Student: Which surface does the binder cover on this target, the ribosomal-processing cysteine protease Prp from an unclassified Spiroplasma?

Target: MIVIMVRFQIQRQQNNYYQVIVSGHSGFKAKGQDIVCSAVSAVVFGTLNALDRQCQDSISISVKDDIIIKVLEVQAVNQIVLNTMVYQLQTIAEQYPQNIEIKEI

Starting binder: SLKAAAEENKEYLATDEALSPDGLEAAFDEIERLIDQLAKEKGEEAAKGIKARAKNTREDFEDLLAKGDLDHQMGLFRQFLINLADSVIAQ

Predicted structure:
């Protein structure tokens, strides 16, 4: 069984999120159903949709090799959405620490 | 009307047929046409931000398609297309 690790690199200054980089997300198509992979992908893609719908003028999303979320202008709504994503990922990481790495930079 | 055409694109995007590379390509083509129509009706400034979003979204889609990595992200691009249609409607 291949162990899938998805890594989140979070850039913050003075409690504000400015960038999130998600790497290893191509493992979401790993062979067999993986409950952790499904949970992480629901959180990430749901967050991207919420940002794109509610924060489109204040954030930039790139979905290529890595997923890159950049905060162009700090606003309450984009900070709440990103903070919610981080809380959800931390919740998953408590149960599955070998599959998720969250690192602040 | 522009709003009616955008609503029709959203209805198409909700179907199973739209959830395919060809279906999403067709939806991107229609969104671009609607954005051009928006620019004609309400001016380039009204369409500028939506146009840039559509261009960037399509670039990501085409890149993943070319790499064979699109399959489990098609739902995300369907949602991004719906959001673009709603942005056209809101203008």
């Amino acid at each position: 069984m291949i162990v899938i690790m998805v890594r989140f690199q979070i850039q913050r200054q003075q409690n504000n999120y400015y960038q999130v980089i998600v790497s290893g997300h191509s493992g979401f198509k790993a062979k067999g159903q993986d409950i952790v992979c499904s949970a992480v992908s629901a959180v990430v893609f749901g967050t991207l949709n919420a940002l794109d719908r509610q924060c489109q003028d204040s954030i930039s999303i790139s979905v290529k090799d890595d997923i890159i979320i950049k905060v162009l202008e700090v606003q309450a709504v984009n900070q709440i959405v990103l903070n919610t994503m981080v809380y959800q990922l931390q919740t998953i990481a408590e149960q599955y620490p070998q599959n998720i790495e969250i690192k602040e930079i | 009307s522009l709003k009616a055409a955008a609503e029709e694109n959203k209805e198409y995007l909700a179907t199973d047929e739209a959830l395919s590379p060809d279906g999403l390509e067709a939806a991107f083509d229609e969104i671009e046409r609607l954005i051009d129509q928006l620019a004609k009706e309400k001016g380039e400034e009204a369409a500028k931000g939506i146009k840039a979003r559509a261009k960037n979204t399509r670039e990501d889609f085409e890149d993943l398609l070319a790499k064979g990595d699109l399959d489990h992200q098609m739902g995300l691009f369907r949602q991004f297309l719906i959001n673009l249609a709603d942005s056209v409607i809101a203008q």

Tutor: Its third and fourth helices lie over a hydrophobic patch formed by the target's Phe45, Leu48 and Val63. Polar Asn49, Asp52 and Arg53 adjoin it, with Lys29, Lys64 and Asp65 in nearby loops. Every structure and outcome here is predicted, and none is measured. Mutations always refer to the binder, and each trial is compared with the template, the best design so far.

Student: The first trial makes Arg53→Tyr and Leu76→Arg. Binder Arg53 rests against the target's Gln56, and Leu76 against the hydrophobic patch. What happens?

Tutor: Predicted affinity falls sharply. The binder shifts, with Tyr53 meeting the target's Gln19 and Lys70, and Arg76 its Leu72 and Gln56 backbone. The patch probably rejects a charge, though either mutation could contribute.

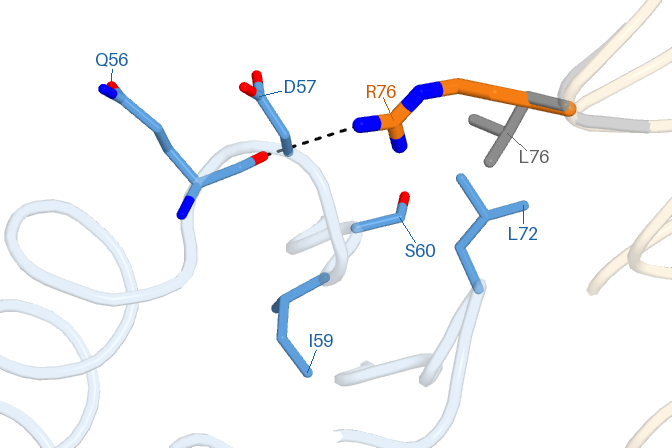
Leu76→Arg near target Gln56 and Leu72, with the old binder overlaid on the new pose (old side chain gray, new orange, target residues blue). Here and below, any dashes link polar atoms that lie close in one sampled model; only those that persist from model to model count as bonds in the text.

Student: What about Leu76→Met, Phe80→Ile, Asn83→Leu and Ser87→Thr? Beside Leu76, Phe80 contacts the target's Leu48 and Asp52. Asn83 hydrogen-bonds to its Asn49, Asp52 and Arg53, and Ser87 to its Gln56.

Tutor: The modelled interaction gets much weaker, and the binder cannot be placed reliably. Leucine cannot make Asn83's side-chain hydrogen bonds, which is one plausible cause.

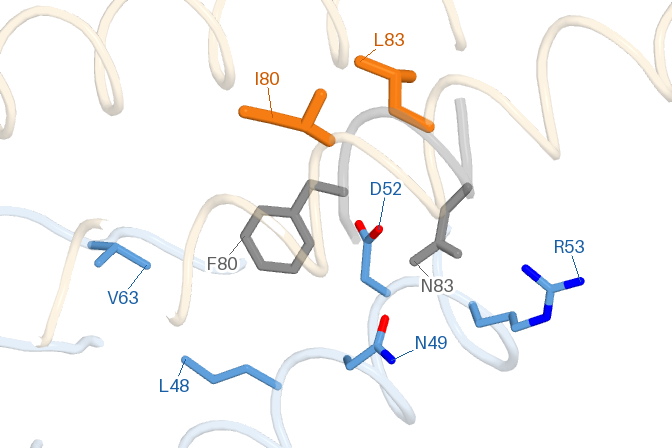
Asn83→Leu and Phe80→Ile, overlaid on the earlier pose near target Leu48, Asn49, Asp52 and Arg53.

Student: Next come Arg53→Trp, beside the target's Gln56, and Asp60→Phe. Asp60 bonds to the target's Val63 backbone and forms a salt bridge with its Lys64.

Tutor: These are expected to hurt badly, and the binding position becomes uncertain. Phenylalanine can make neither bond, and the two bulky rings may also crowd the interface.

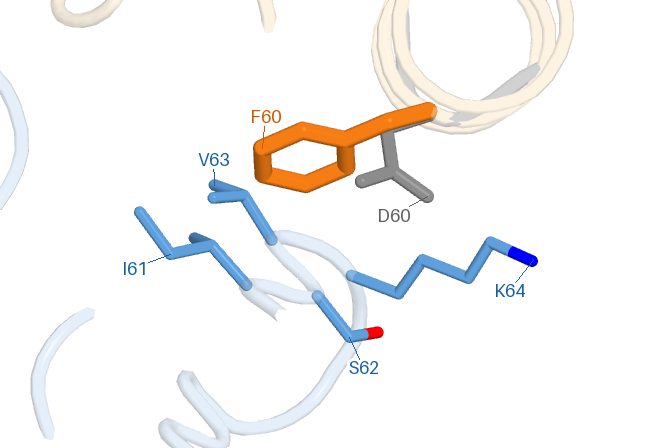
Asp60→Phe, overlaid on the earlier pose beside target Ser62, Val63 and Lys64.

Student: And Arg53→Lys, Gly68→Ser, Gln79→Tyr and Asn83→Gln? Besides the contacts of Arg53 and Asn83, Gly68 grazes the target's Lys29 and Gln79 hydrogen-bonds to its Asn49.

Tutor: Predicted affinity drops steeply, with no dependable arrangement of the complex. Longer side chains at 79 and 83 may spoil the hydrogen-bond geometry, but no mutation is isolated.

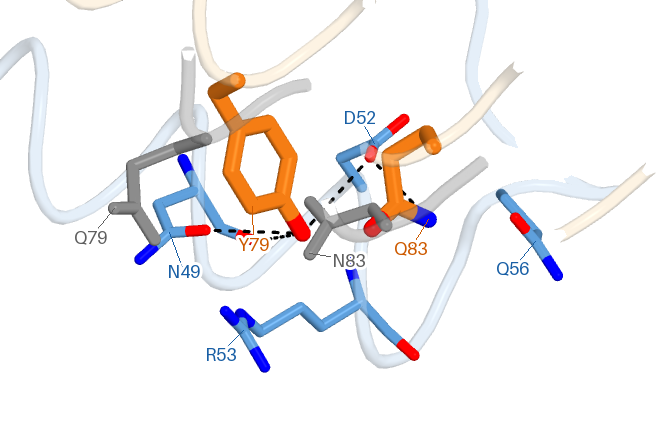
Gln79→Tyr and Asn83→Gln near target Asn49, Asp52 and Arg53.

Student: How do Gly68→Lys and Asp86→Gln fare? Gly68 is at the rim, while Asp86 forms a salt bridge with the target's Arg53.

Tutor: The modelled interaction gets weaker. Neither new residue holds a contact, binder Asn83 loses its hydrogen bond to that arginine, and Asp60 stops packing against the target's Lys64. Asp86's charge may help position the arginine.

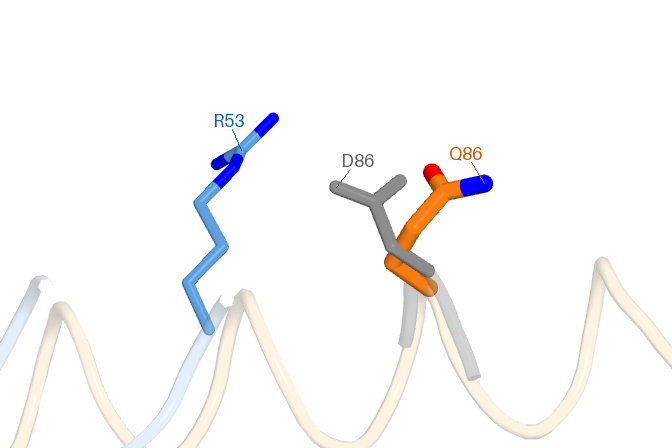
Asp86→Gln beside target Arg53.

Student: Consider Asp69→Gln and Gln73→Glu. Asp69 pairs with the target's Lys29, and Gln73 lies against its Phe45.

Tutor: Predicted affinity is essentially unchanged. Gln69 just reaches the target's Asp65, and Glu73 brushes its His25, Phe45 and Val63. The Lys29 salt bridge seems dispensable, and the template stays.

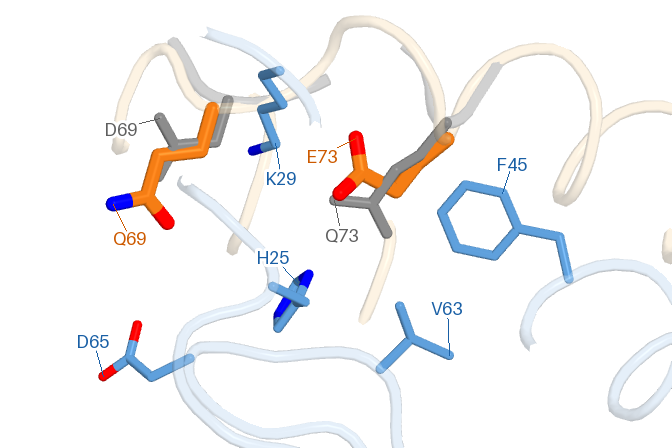
Gln73→Glu and Asp69→Gln near target His25, Lys29, Phe45 and Asp65.

Student: Then Lys67→Pro and Phe80→Leu? Lys67 pairs with the target's Asp65, and Phe80 covers its Leu48 and Asp52.

Tutor: They are expected to hurt greatly, and no trustworthy complex emerges. Proline removes the charge and may distort the third helix, while leucine may fill less space than the ring.

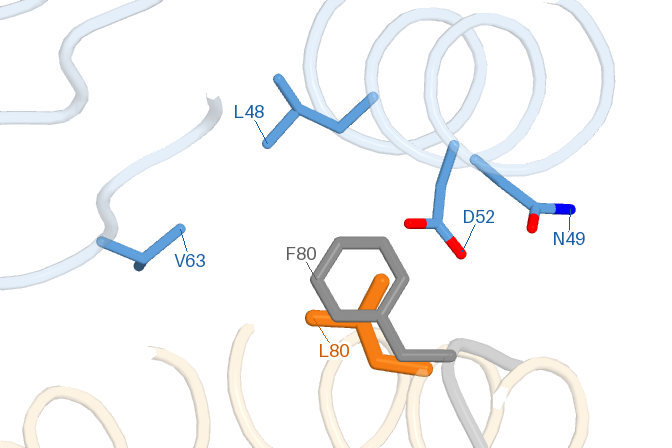
Phe80→Leu near target Leu48, Asp52 and Val63.

Student: What of Gly49→Lys and Asp63→Glu? Gly49 has no stable contact, and Asp63 sits near the target's Asp65, another negative charge.

Tutor: Predicted affinity rises, and both join the template. Lys49 grazes the target's Asp57, and Glu63 lies along its Lys64. Binder Phe77 gains contact with Val63 as Leu76 loses it, and the salt bridges of Asp60 and Lys67 lapse. Reduced repulsion may explain the gain, as may lysine's greater helix propensity.

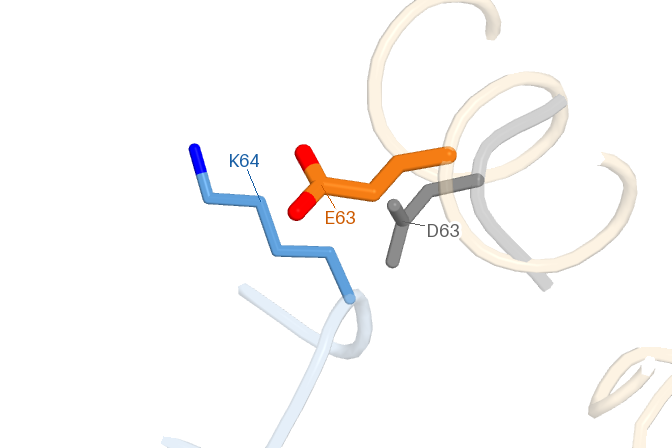
Asp63→Glu beside target Lys64.

Student: Now Lys49→Asn and Arg53→Thr. Lys49 is near the target's Asp57, and binder Arg53 now hydrogen-bonds to its Gln56.

Tutor: The modelled interaction becomes far weaker, leaving the placement in doubt. These short, neutral side chains probably cannot reach that loop. Every replacement of binder Arg53 so far has fared poorly, though always alongside other mutations.

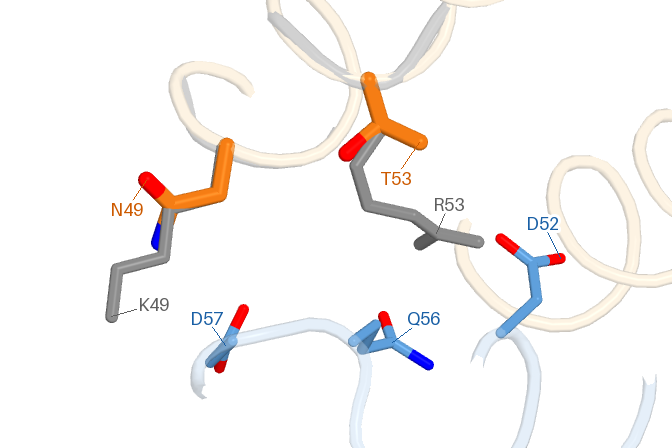
Arg53→Thr and Lys49→Asn, overlaid on the earlier pose near target Gln56 and Asp57.

Student: Take Phe77→Trp and Asp86→Leu. Phe77 touches the target's Val63, and Asp86 still pairs with its Arg53.

Tutor: Predicted affinity falls a long way, and the binder finds no convincing position. Tryptophan may be too large, and leucine, like glutamine earlier, cannot keep the salt bridge.

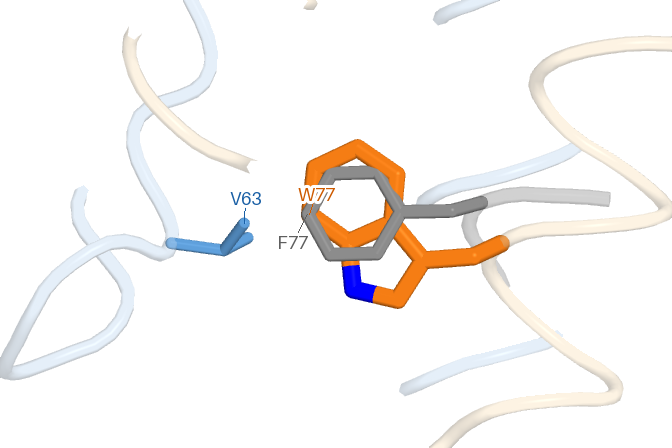
Phe77→Trp, overlaid on the earlier pose beside target Val63.

Student: What about His72→Phe, Gln73→Leu, Met74→Leu and Gly75→Arg? His72 contacts the target's Lys29, and Gln73 skims its His25, Phe45 and Val63. The other two have no lasting contact.

Tutor: Together they are expected to hurt considerably. Phe72 settles against the target's Phe28, Ser41 and Phe45, and Arg75 grazes Phe45, but neither leucine engages. Binder Asp60 and Glu63 gain salt bridges, while Lys67, Gln79 and Ser87 lose hydrogen bonds. Those losses may matter, but the contacts do not single out a mutation.

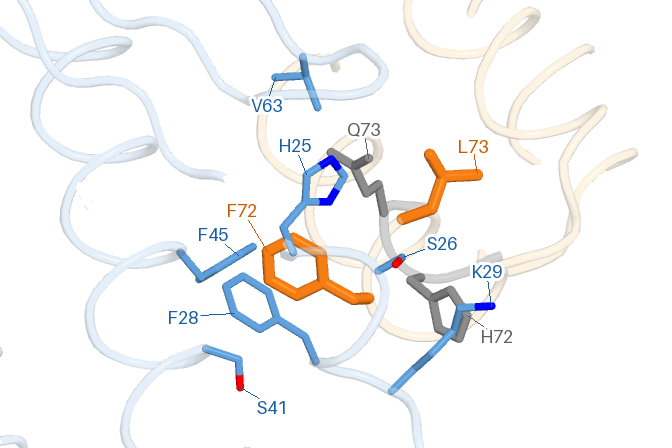
His72→Phe and Gln73→Leu near target His25, Phe28, Ser41 and Phe45.

Student: And Leu64→Asn with Gln73→Leu? Leu64 rests on the target's Val63 and Lys64, while Gln73 makes those same light contacts.

Tutor: The modelled interaction gets stronger, so both enter the template. Asn64 hydrogen-bonds to the target's Val63 backbone, and Leu73 nestles against its His25, Phe45 and Val63. Binder Asp60 and Glu63 form salt bridges with Lys64, and Lys67 trades a backbone bond for one with Asp65. An amide plausibly suits the exposed strand edge, and leucine the hydrophobic patch.

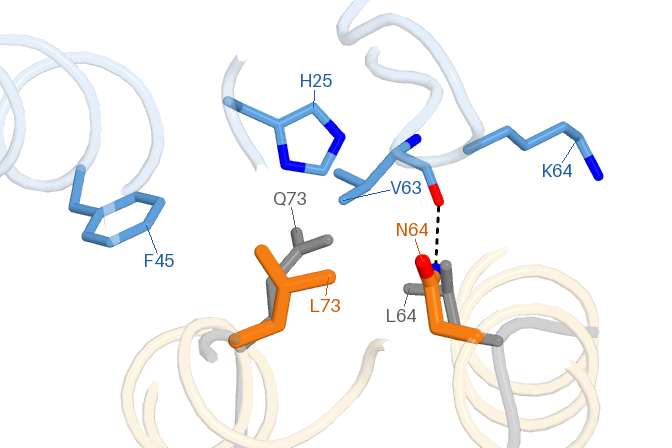
Gln73→Leu and Leu64→Asn near target His25, Phe45, Val63 and Lys64.

Student: Next are Ile31→Leu, Asp69→Leu, His72→Phe and Met74→Ile. Ile31 and Met74 make no firm target contact, and Asp69 pairs with the target's Lys29. His72 now hydrogen-bonds to its His25 and touches Ser26, Phe28 and Lys29.

Tutor: Predicted affinity falls. Phe72 meets the target's Phe28, Lys29 and Phe45, and Leu69 skims its Ser26 and Lys29. Binder Leu73 loses His25, and Leu76 loses Val63. Lost polar bonds may be responsible, or the mutations at 31 and 74 may disturb the binder's own packing.

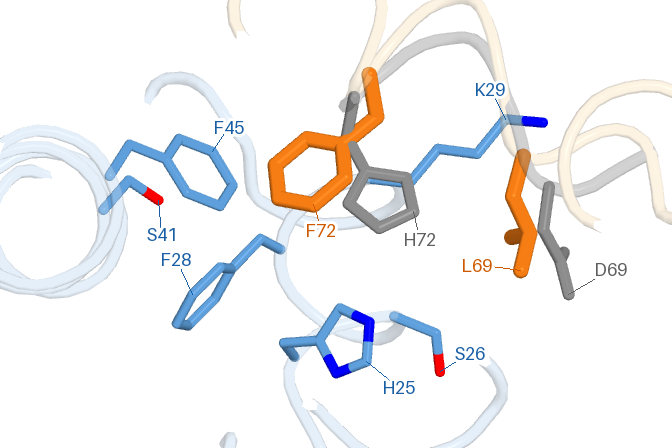
His72→Phe and Asp69→Leu near target His25, Phe28, Lys29 and Phe45.

Student: Suppose Asp69→Leu and His72→Phe, replacing those same contacts, come with Leu70→Asp and Gly75→Arg. Neither Leu70 nor Gly75 holds on to the target.

Tutor: This set is expected to help, and all four join the template. Phe72 fits against the target's Phe28, Ser41 and Phe45, and binder Arg75 and Gln79 also lie on Phe45. Asp70 brushes the target's His25 and Ser26, while Leu69 has no steady partner. Binder Leu73 gives up Phe45 and Val63, and Phe80 gives up Leu48. Enclosing Phe45 may outweigh those losses. Since Phe72 and Arg75 also appear together in a poorer variant, context evidently matters.

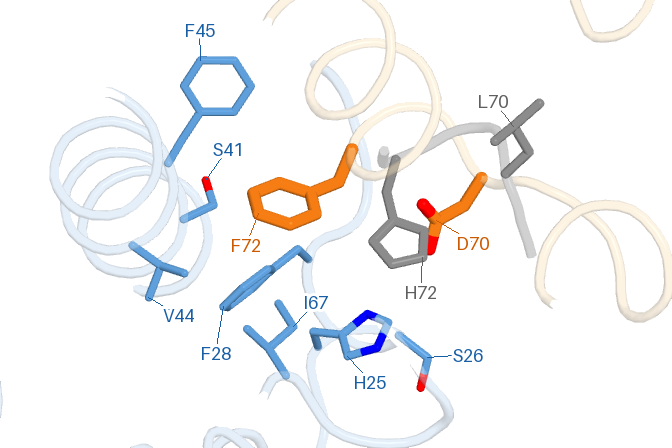
His72→Phe and Leu70→Asp near target His25, Ser26, Phe28, Ser41 and Phe45.

Student: How about Asp71→Val and Leu76→Met? Asp71 has no stable target contact, and Leu76 sits on the hydrophobic patch.

Tutor: The modelled interaction gets weaker. Met76 touches the same three target residues and Val71 holds none, so the contacts do not explain it. Flexible methionine may fit less snugly, or valine may destabilize the start of the helix.

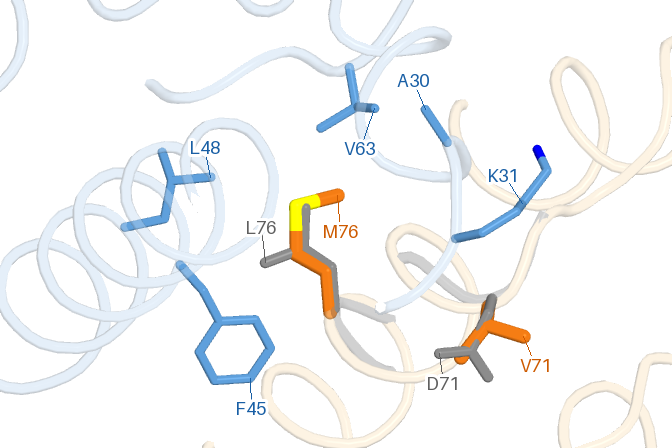
Leu76→Met and Asp71→Val near target Lys31, Phe45, Leu48 and Val63.

Student: And Asp70→Met with Arg75→Val? Asp70 lightly touches the target's His25 and Ser26, and Arg75 lies on its Phe45.

Tutor: Predicted affinity falls heavily. Neither replacement keeps a contact. Binder Gln79 leaves Phe45 and Glu63 nears the target's negative Asp65, although Leu73 regains Phe45 and Phe80 regains Leu48. Valine is probably too short to cover Phe45, and losing Asp70 may also count.

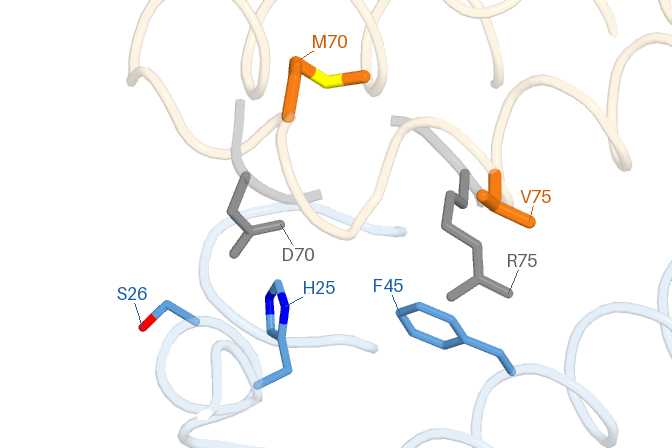
Asp70→Met and Arg75→Val near target His25, Ser26 and Phe45.

Student: Which design comes out best overall?

Tutor: The one carrying Gly49→Lys, Asp63→Glu, Leu64→Asn, Asp69→Leu, Leu70→Asp, His72→Phe, Gln73→Leu and Gly75→Arg. Its predicted affinity is far above that of the start, and its interface is modelled with confidence.

Final binder: SLKAAAEENKEYLATDEALSPDGLEAAFDEIERLIDQLAKEKGEEAAKKIKARAKNTREDFEENLAKGLDDFLMRLFRQFLINLADSVIAQ

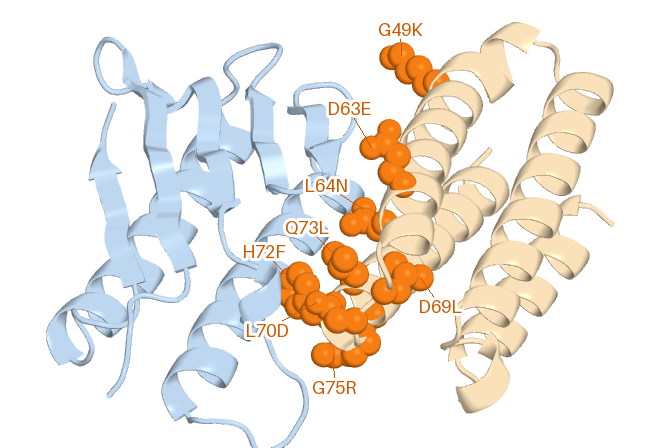
The final complex, with the target pale blue, the binder pale orange and side chains that differ from the start as orange spheres.

Student: So what does this target want from a binder?

Tutor: The predictions favor hydrophobic cover from the fourth helix: Leu76 on the target's Phe45, Leu48 and Val63, with Phe72, Leu73, Phe77 and Phe80 around it and the long Arg75 across Phe45. Further along, they favor polar partners, with Gln79 at the target's Asn49, Asn83 bonding to its Asn49, Asp52 and Arg53, and acidic Asp86 opposite that arginine.

On the third helix, they favor Asp60 and Asn64 bonding to the target's Val63 backbone, acids at 60 and 63 facing its Lys64, lysines at 49 and 67 facing its Asp57 and Asp65, and arginine at 53 against its Gln56.

They disfavor variants with a charge at 76, smaller residues at 80, hydrophobic replacements at 60, 83 or 86, or proline in the third helix. Because the mutations always come in groups, each single-position preference remains an inference.